The target is a glycosyltransferase subfamily 4-like N-terminal domain-containing protein from Enterobacteriaceae.

Target sequence: MSKKITVFGTRGIPDVLGGVETHCQNLYPAIKQQFDADICVIARSPYVNYKRSVYKKVETYALWAPKKRSLEAIVHSVLAAFRTRIDHSDIVHVHAIGPGLVIPLLRVMGKKVVFTHHGPDYDRQKWGFVAKKILLLGERWAVRYANEVIVISEVINQLIQKNMVAMMRI

Starting nanobody, numbered sequentially along the chain: EVQLVESGGGLVQPGGSLRLSCAASGYTPSIGYMGWYRQAPGKGREFVAAISRDGITKYADSVKGRFTISRDNSKNTVYLQMNSLRAEDTAVYYCAADGFYGDDPIYWGQGTQVTVSS

A model of the two together, with the target as the first chain:
Amino acid sequence: MSKKITVFGTRGIPDVLGGVETHCQNLYPAIKQQFDADICVIARSPYVNYKRSVYKKVETYALWAPKKRSLEAIVHSVLAAFRTRIDHSDIVHVHAIGPGLVIPLLRVMGKKVVFTHHGPDYDRQKWGFVAKKILLLGERWAVRYANEVIVISEVINQLIQKNMVAMMRI
Amino acid sequence: EVQLVESGGGLVQPGGSLRLSCAASGYTPSIGYMGWYRQAPGKGREFVAAISRDGITKYADSVKGRFTISRDNSKNTVYLQMNSLRAEDTAVYYCAADGFYGDDPIYWGQGTQVTVSS
């Protein structure tokens, strides 16, 4: 029986600029080759030229996101979280700490959640005090409530350990 | 604030070559990916190529084998060597940059015109 994996927290695939985007463009075709799983990557509509498409047997679907910088990731993530109910997703893979804010909602919906931490976005100089607090909350919620947490480097792993007592609970 | 300045566009015959440059200034240590998009008249903006700080490259299928992206981190400059140019490569080419960790909005240059014509 194949599992349905829904992915969000990225602008989209394929051919979207960015580190998260490049990671996802390479990762999910590789997972598709190794496992019998149905994979859908939910893109943000401003960054892609499709509504529905397929990239190397990975389904892609564009959901609306606001063009306003501060709202784009969180509004899209909320919409994507509710989309996982419609799609009957078994596993939800969430990327980055901003979208991580919706992980408690996904857990209440009964989803198995994998979270990948791509780095401490709250350390960027562009964020004001309130936004930094919200991103820190997103990091704490993602690490605490996700079923599995993936980090892209040992530096990020050490940061999470410093900020949290435990990384994983089943 | 990141600022991107393109150069190197122009008119070239089919089969010819051009080299585009884009220099970044401002908060440049935070830039993780730099690259190029293009927009032909009447079409949406299309990804062309990108390169990470560590030299990992990504190309659109339509340009693989003809275009080469490279990066000089000491100058915070990205280059696009365009060979074997075709009429369908005619577009405004935009430099683009993205942050190292986040899903920050893409920073855009002003664009440089590339025209491939007999």

All structures and binding effects described here are computed predictions, and none has been measured.

Owing to Gly99→Ala + Tyr101→Met + Pro105→Arg in the binder's CDR3, the complex is predicted to end up about as stable as before. Met101 gives up the tyrosine's contacts with target His118, Gly119 and Pro120, and Arg105 puts a positive charge beside target Arg69. Binder Asp104 trades its salt bridges to target Arg124 and Lys126 for one to Arg44, while binder Ile106 gains contact with target Arg11. Gains and losses may cancel, and the starting design remains the baseline.

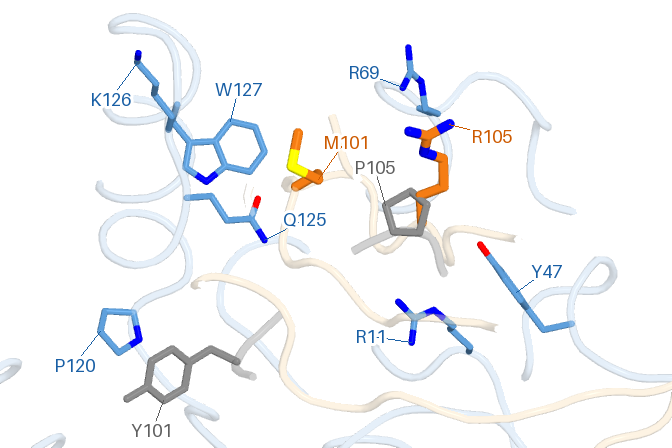
Pro105→Arg and Tyr101→Met near target Arg69 and Pro120, with old side chains gray, new ones orange and target residues blue. These views use one predicted model apiece and draw its polar contacts as dashes; the text counts only contacts that most of the models share.

The binder bearing Ala50→Val + Lys58→Leu + Asp98→Leu is predicted to engage the target far less tightly than the baseline does. In the baseline, CDR2's Lys58 hydrogen-bonds to target Thr22, Gln25 and the Val16 backbone, and CDR3's Asp98 forms a salt bridge with target Arg11. Leucine can do neither job. That is a plausible cause, but the mutant has no reliable placement, and extra bulk at binder position 50 could also matter.

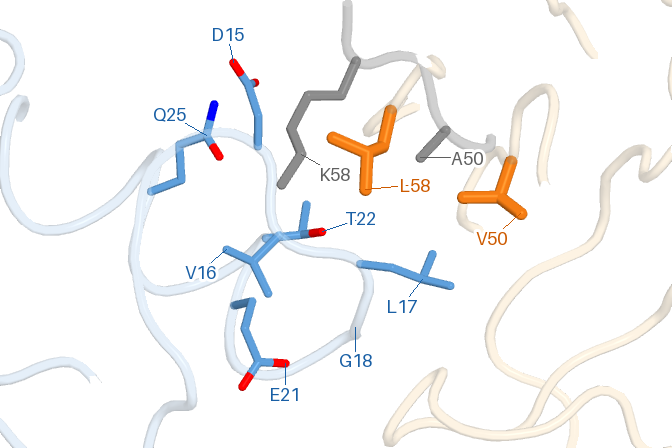
Lys58→Leu and Ala50→Val with target Val16, Leu17, Thr22 and Gln25.

If Lys58→Trp + Tyr101→His is applied to the binder, predicted binding will drop sharply. Tryptophan replaces the flexible amine that reaches target Val16, Thr22 and Gln25 with a bulky ring, while histidine shrinks the side chain lying against target His118 to Pro120. The new contacts are too uncertain to read, though losing binder Lys58 is again a suspect.

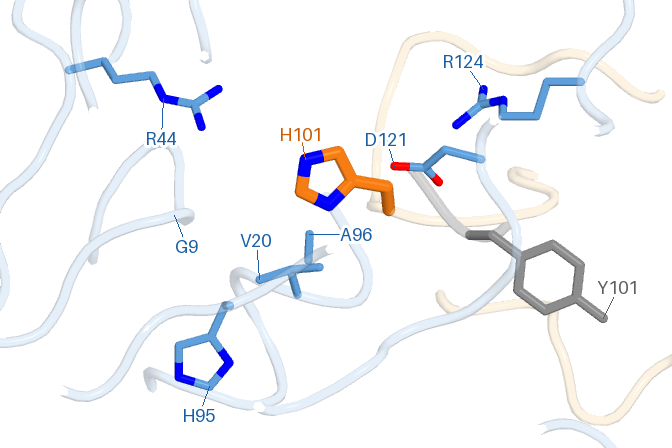
Tyr101→His with target Arg44, His95, Asp121 and Arg124.

The thing to know about Tyr27→Leu + Asp103→Lys is that it greatly weakens the modelled interaction. Binder Tyr27 in CDR1 originally rests against target Gln125, and binder Asp103 sits near target Asp121, so a charge reversal looks helpful on paper. However, target Arg11 and Arg44 are also in this region and might repel a lysine. Without a trustworthy complex, that remains a guess.

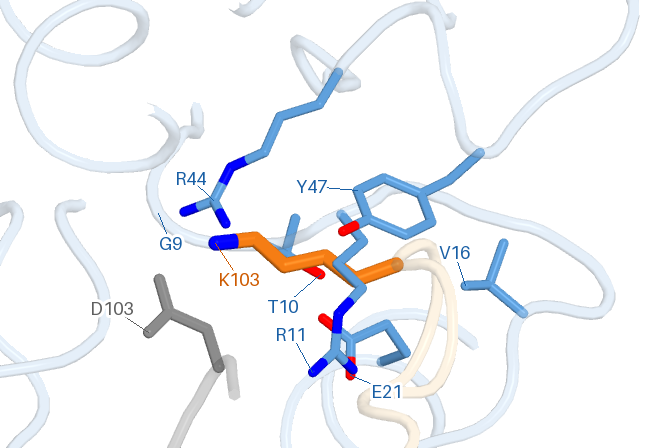
Asp103→Lys laid onto the baseline pose, with target Arg11, Glu21 and Arg44.

Owing to Ala97→Ile + Asp98→Thr, the complex is expected to weaken severely, and no dependable binding arrangement emerges. Threonine lacks the charge that pairs binder Asp98 with target Arg11, and isoleucine adds bulk where binder Ala97 only grazes target Leu17. Both mutants lacking Asp98 fare badly, which suggests that the salt bridge matters, although neither tests it alone.

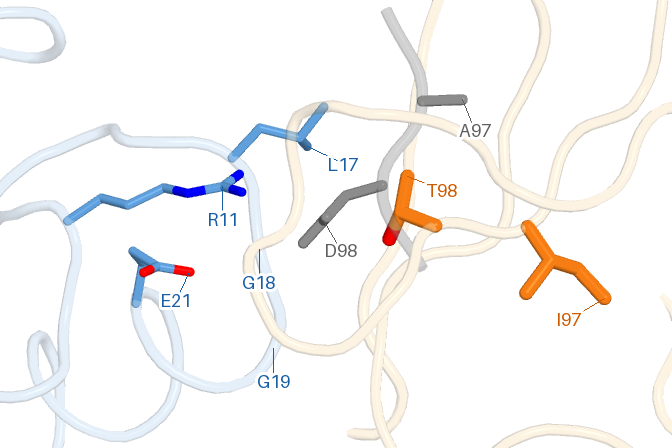
Asp98→Thr and Ala97→Ile with target Arg11, Leu17 and Glu21.

The binder bearing Tyr33→Gln + Phe100→Ile is predicted to engage the target more tightly than the baseline does, and it becomes the new baseline. In CDR1, Tyr33 simply lies against target Leu17, Gly18 and Gly19, whereas Gln33 hydrogen-bonds to target Thr22 and the Gly18 backbone. Glycines leave their backbone accessible, which probably suits an amide partner.

Elsewhere, binder Asp98 gains a hydrogen bond to the target's Gly19 backbone, and framework Phe47 settles against target Val16 and Leu17, although binder Lys58 loses its bond to target Gln25. Binder position 100 hardly reaches target Arg124 with either side chain, so the contacts point toward Gln33, but the two substitutions are not separated.

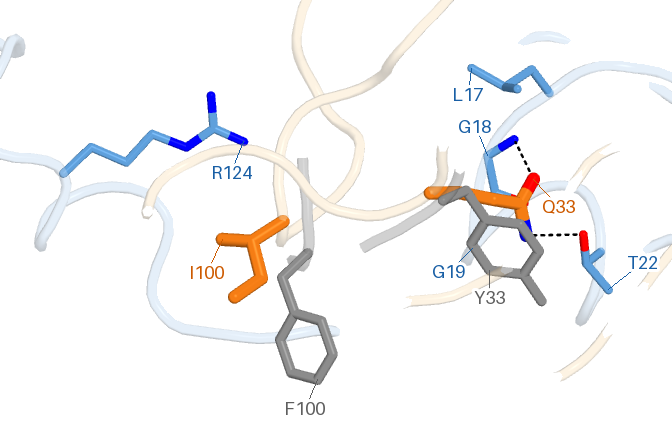
Tyr33→Gln and Phe100→Ile with target Gly18, Thr22 and Arg124.

If Ile56→Ser + Asp103→Thr is applied to the binder, computed binding will stay roughly flat. Binder position 56 has no lasting contact either way. In this baseline, binder Asp103 forms a salt bridge with target Arg44 while sitting near the like charge of target Asp121. Threonine removes both the attraction and the repulsion, perhaps an even trade, and only brushes target Ala96 and Asp121. The baseline is unchanged.

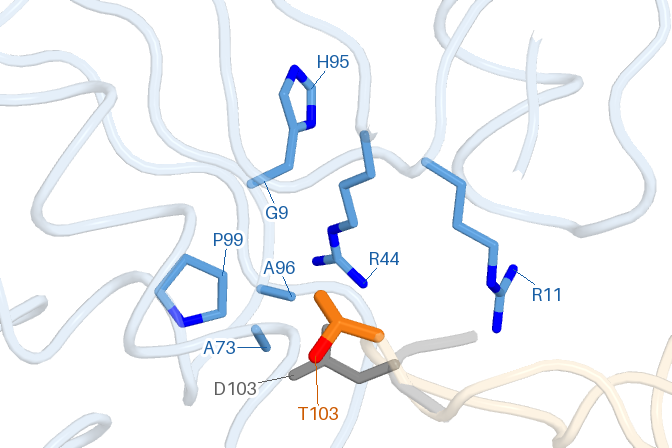
Asp103→Thr with target Arg44, Ala96 and Pro99.

The thing to know about Tyr27→Ile + Gln33→Lys + Ile106→Val is that it weakens the predicted interaction by a wide margin. Lysine puts a charge where the binder's neutral amide bonds to target Gly18 and Thr22, and valine shortens a side chain nestled against target Arg11, Leu17 and Tyr47. Binder Tyr27 makes only marginal contact in this baseline. The mutant cannot be placed with confidence, so the blame stays unassigned.

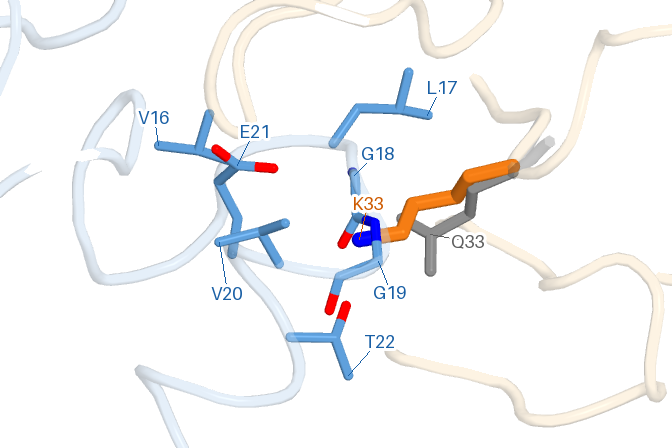
Gln33→Lys laid onto the baseline pose, with target Leu17, Gly18 and Thr22.

Owing to Tyr101→Asn + Gly102→Ser + Asp103→Thr, the modelled complex strengthens, and all three substitutions carry forward. Asn101 lies against target His118 and Gly119, and the Ser102 backbone hydrogen-bonds to target Arg11, which the glycine scarcely reached. Thr103 fits against target Gly9 and Val20, bonds to the Gly9 backbone, and engages target Arg44 through both backbone and side chain. These gains apparently outweigh the lost salt bridges from binder Asp103 to target Arg44 and from binder Asp104 to target Lys126.

The same threonine makes almost no contact when paired with Ile56→Ser, so its new neighbors probably help the loop to seat it.

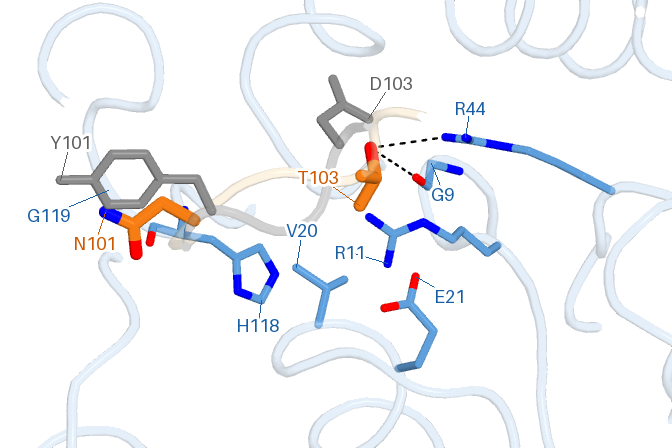
Asp103→Thr and Tyr101→Asn with target Gly9, Val20, Arg44, His118 and Gly119.

The binder bearing Gly99→Leu + Ile106→Leu is expected to hold the target more tightly than the baseline does, and it takes over as baseline. The contacts don't explain why. Leu99, like the glycine, has no persistent target contact, and Leu106 keeps the isoleucine's packing against target Arg11, Leu17 and Tyr47, along with its backbone hydrogen bonds to target Tyr47 and Arg69. Replacing a glycine might stiffen CDR3, but that is speculation.

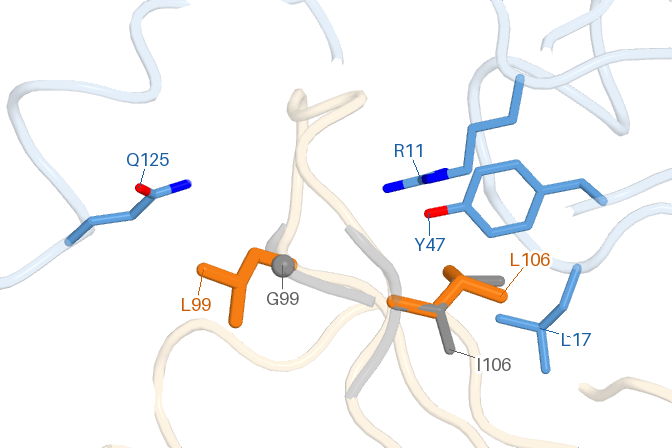
Ile106→Leu and Gly99→Leu with target Arg11, Leu17, Tyr47 and Gln125.

If Gln33→Tyr + Ala96→Phe + Ser102→Asp is applied to the binder, predicted binding will fall steeply, leaving no credible complex to inspect. Restoring tyrosine removes the amide that bonds to target Gly18 and Thr22. Phenylalanine may be too large for binder position 96, which just skims target Leu17, and aspartate adds a charge where the binder's backbone meets target Arg11. Any of these could contribute.

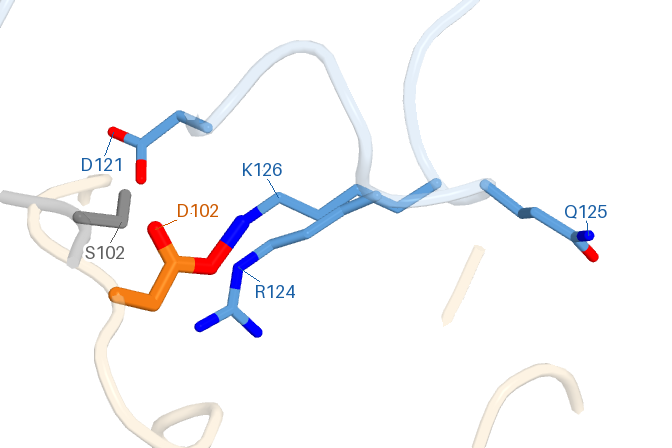
Ser102→Asp with target Asp121, Arg124 and Lys126.

The thing to know about Thr103→Gly + Leu106→His is that it leaves the computed interaction much weaker. Glycine deletes the side chain that engages target Gly9, Val20 and Arg44, and it may loosen the loop. Histidine brings a polar ring to the spot where leucine meets target Leu17 and Tyr47. Both look costly judging from the baseline, as the mutant's own geometry is unresolved.

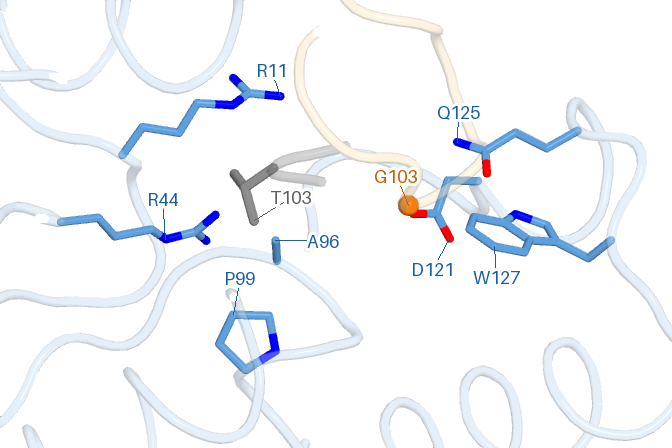
Thr103→Gly laid onto the baseline pose, with target Arg11, Arg44 and Asp121.

Owing to Gln33→Thr + Pro105→Asp, the complex is predicted to weaken. Thr33 still touches target Leu17 and Gly18 but makes none of glutamine's hydrogen bonds, probably because it is too short. Asp105 keeps the backbone bond to target Arg69 and adds a hydrogen bond to target Tyr47, yet it places a negative charge beside target Glu72, where proline simply packed. Binder Asp98 and Thr103 also lose their bonds to the target backbone, and the regained bond from binder Lys58 to target Gln25 evidently doesn't compensate.

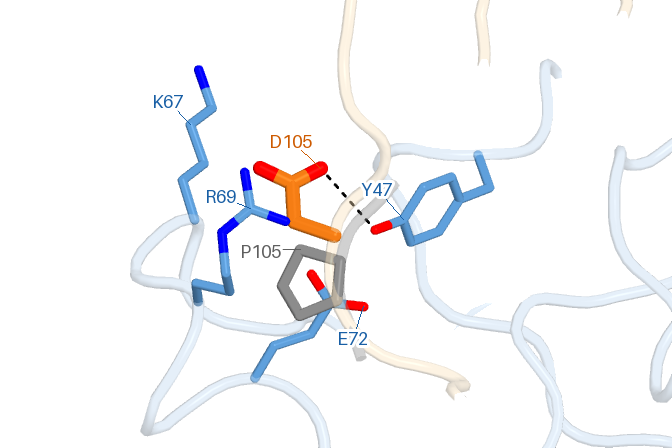
Pro105→Asp with target Tyr47, Arg69 and Glu72.

The binder bearing Ser30→Thr + Ala96→Gly is modelled as engaging the target far less tightly than the baseline does, with no well-defined placement. The contacts offer little explanation, since binder Ser30 and Ala96 make only glancing contact with target Arg124 and Leu17, respectively. Mutants with a larger or a smaller residue at binder position 96 both fare poorly, so the alanine may support the base of CDR3, though other substitutions accompany it each time.

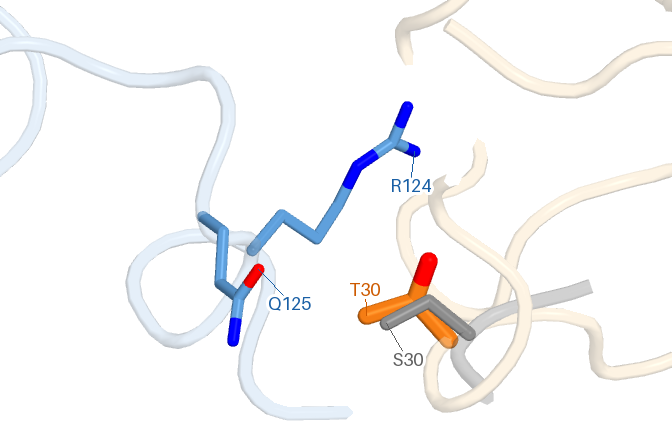
Ser30→Thr with target Arg124 and Gln125.

If Gln33→Trp + Thr103→Phe is applied to the binder, binding is expected to go down. Trp33 covers target Leu17 to Gly19 and Thr22, and Phe103 reaches a largely hydrophobic patch that includes target Ala73, Pro99, Trp127 and Leu135. However, the side-chain hydrogen bonds at both positions disappear, as do the bonds from binder Asp98 to target Gly19 and from binder Ser102 to target Arg11. Broader packing seems a poor exchange for that polar network.

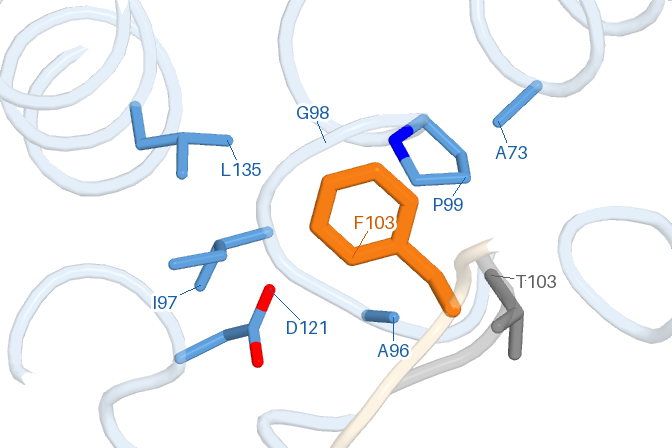
Thr103→Phe with target Ala73, Ala96, Pro99 and Leu135.

The best design overall carries Tyr33→Gln + Gly99→Leu + Phe100→Ile + Tyr101→Asn + Gly102→Ser + Asp103→Thr + Ile106→Leu. It is predicted to bind far better than the starting nanobody, with a confidently modelled interface.

Final sequence: EVQLVESGGGLVQPGGSLRLSCAASGYTPSIGQMGWYRQAPGKGREFVAAISRDGITKYADSVKGRFTISRDNSKNTVYLQMNSLRAEDTAVYYCAADLINSTDPLYWGQGTQVTVSS

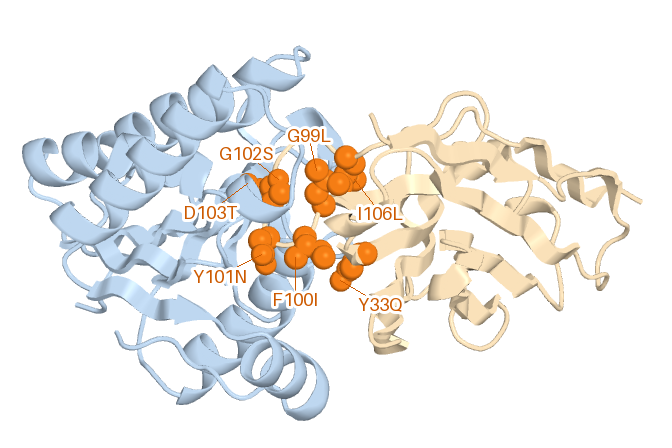
The whole final complex, with the target pale blue, the binder pale orange and side chains that differ from the start as orange spheres.

The predictions favor a binder that hydrogen-bonds to the target's exposed backbone from Val16 to Gly19 while surrounding its Leu17. On the binder, that means an amide at position 33, lysine at 58 and an aspartate at 98 that also pairs with target Arg11, supported by the framework aromatics Tyr37 and Phe47. In CDR3, they favor compact polar residues at 101 to 103 taken together, with threonine reaching target Gly9 and Arg44. They also favor keeping binder Pro105 against target Arg69 and Glu72, and placing leucine at 106 against target Leu17 and Tyr47, along with leucine at binder position 99.

Because every mutant combines substitutions, the things to avoid are inferences. The predictions argue against trading the binder's hydrogen-bonding side chains at 33, 58, 98 or 103 for hydrophobic bulk, putting an acid beside target Glu72, resizing binder Ala96, and making binder position 106 smaller or polar.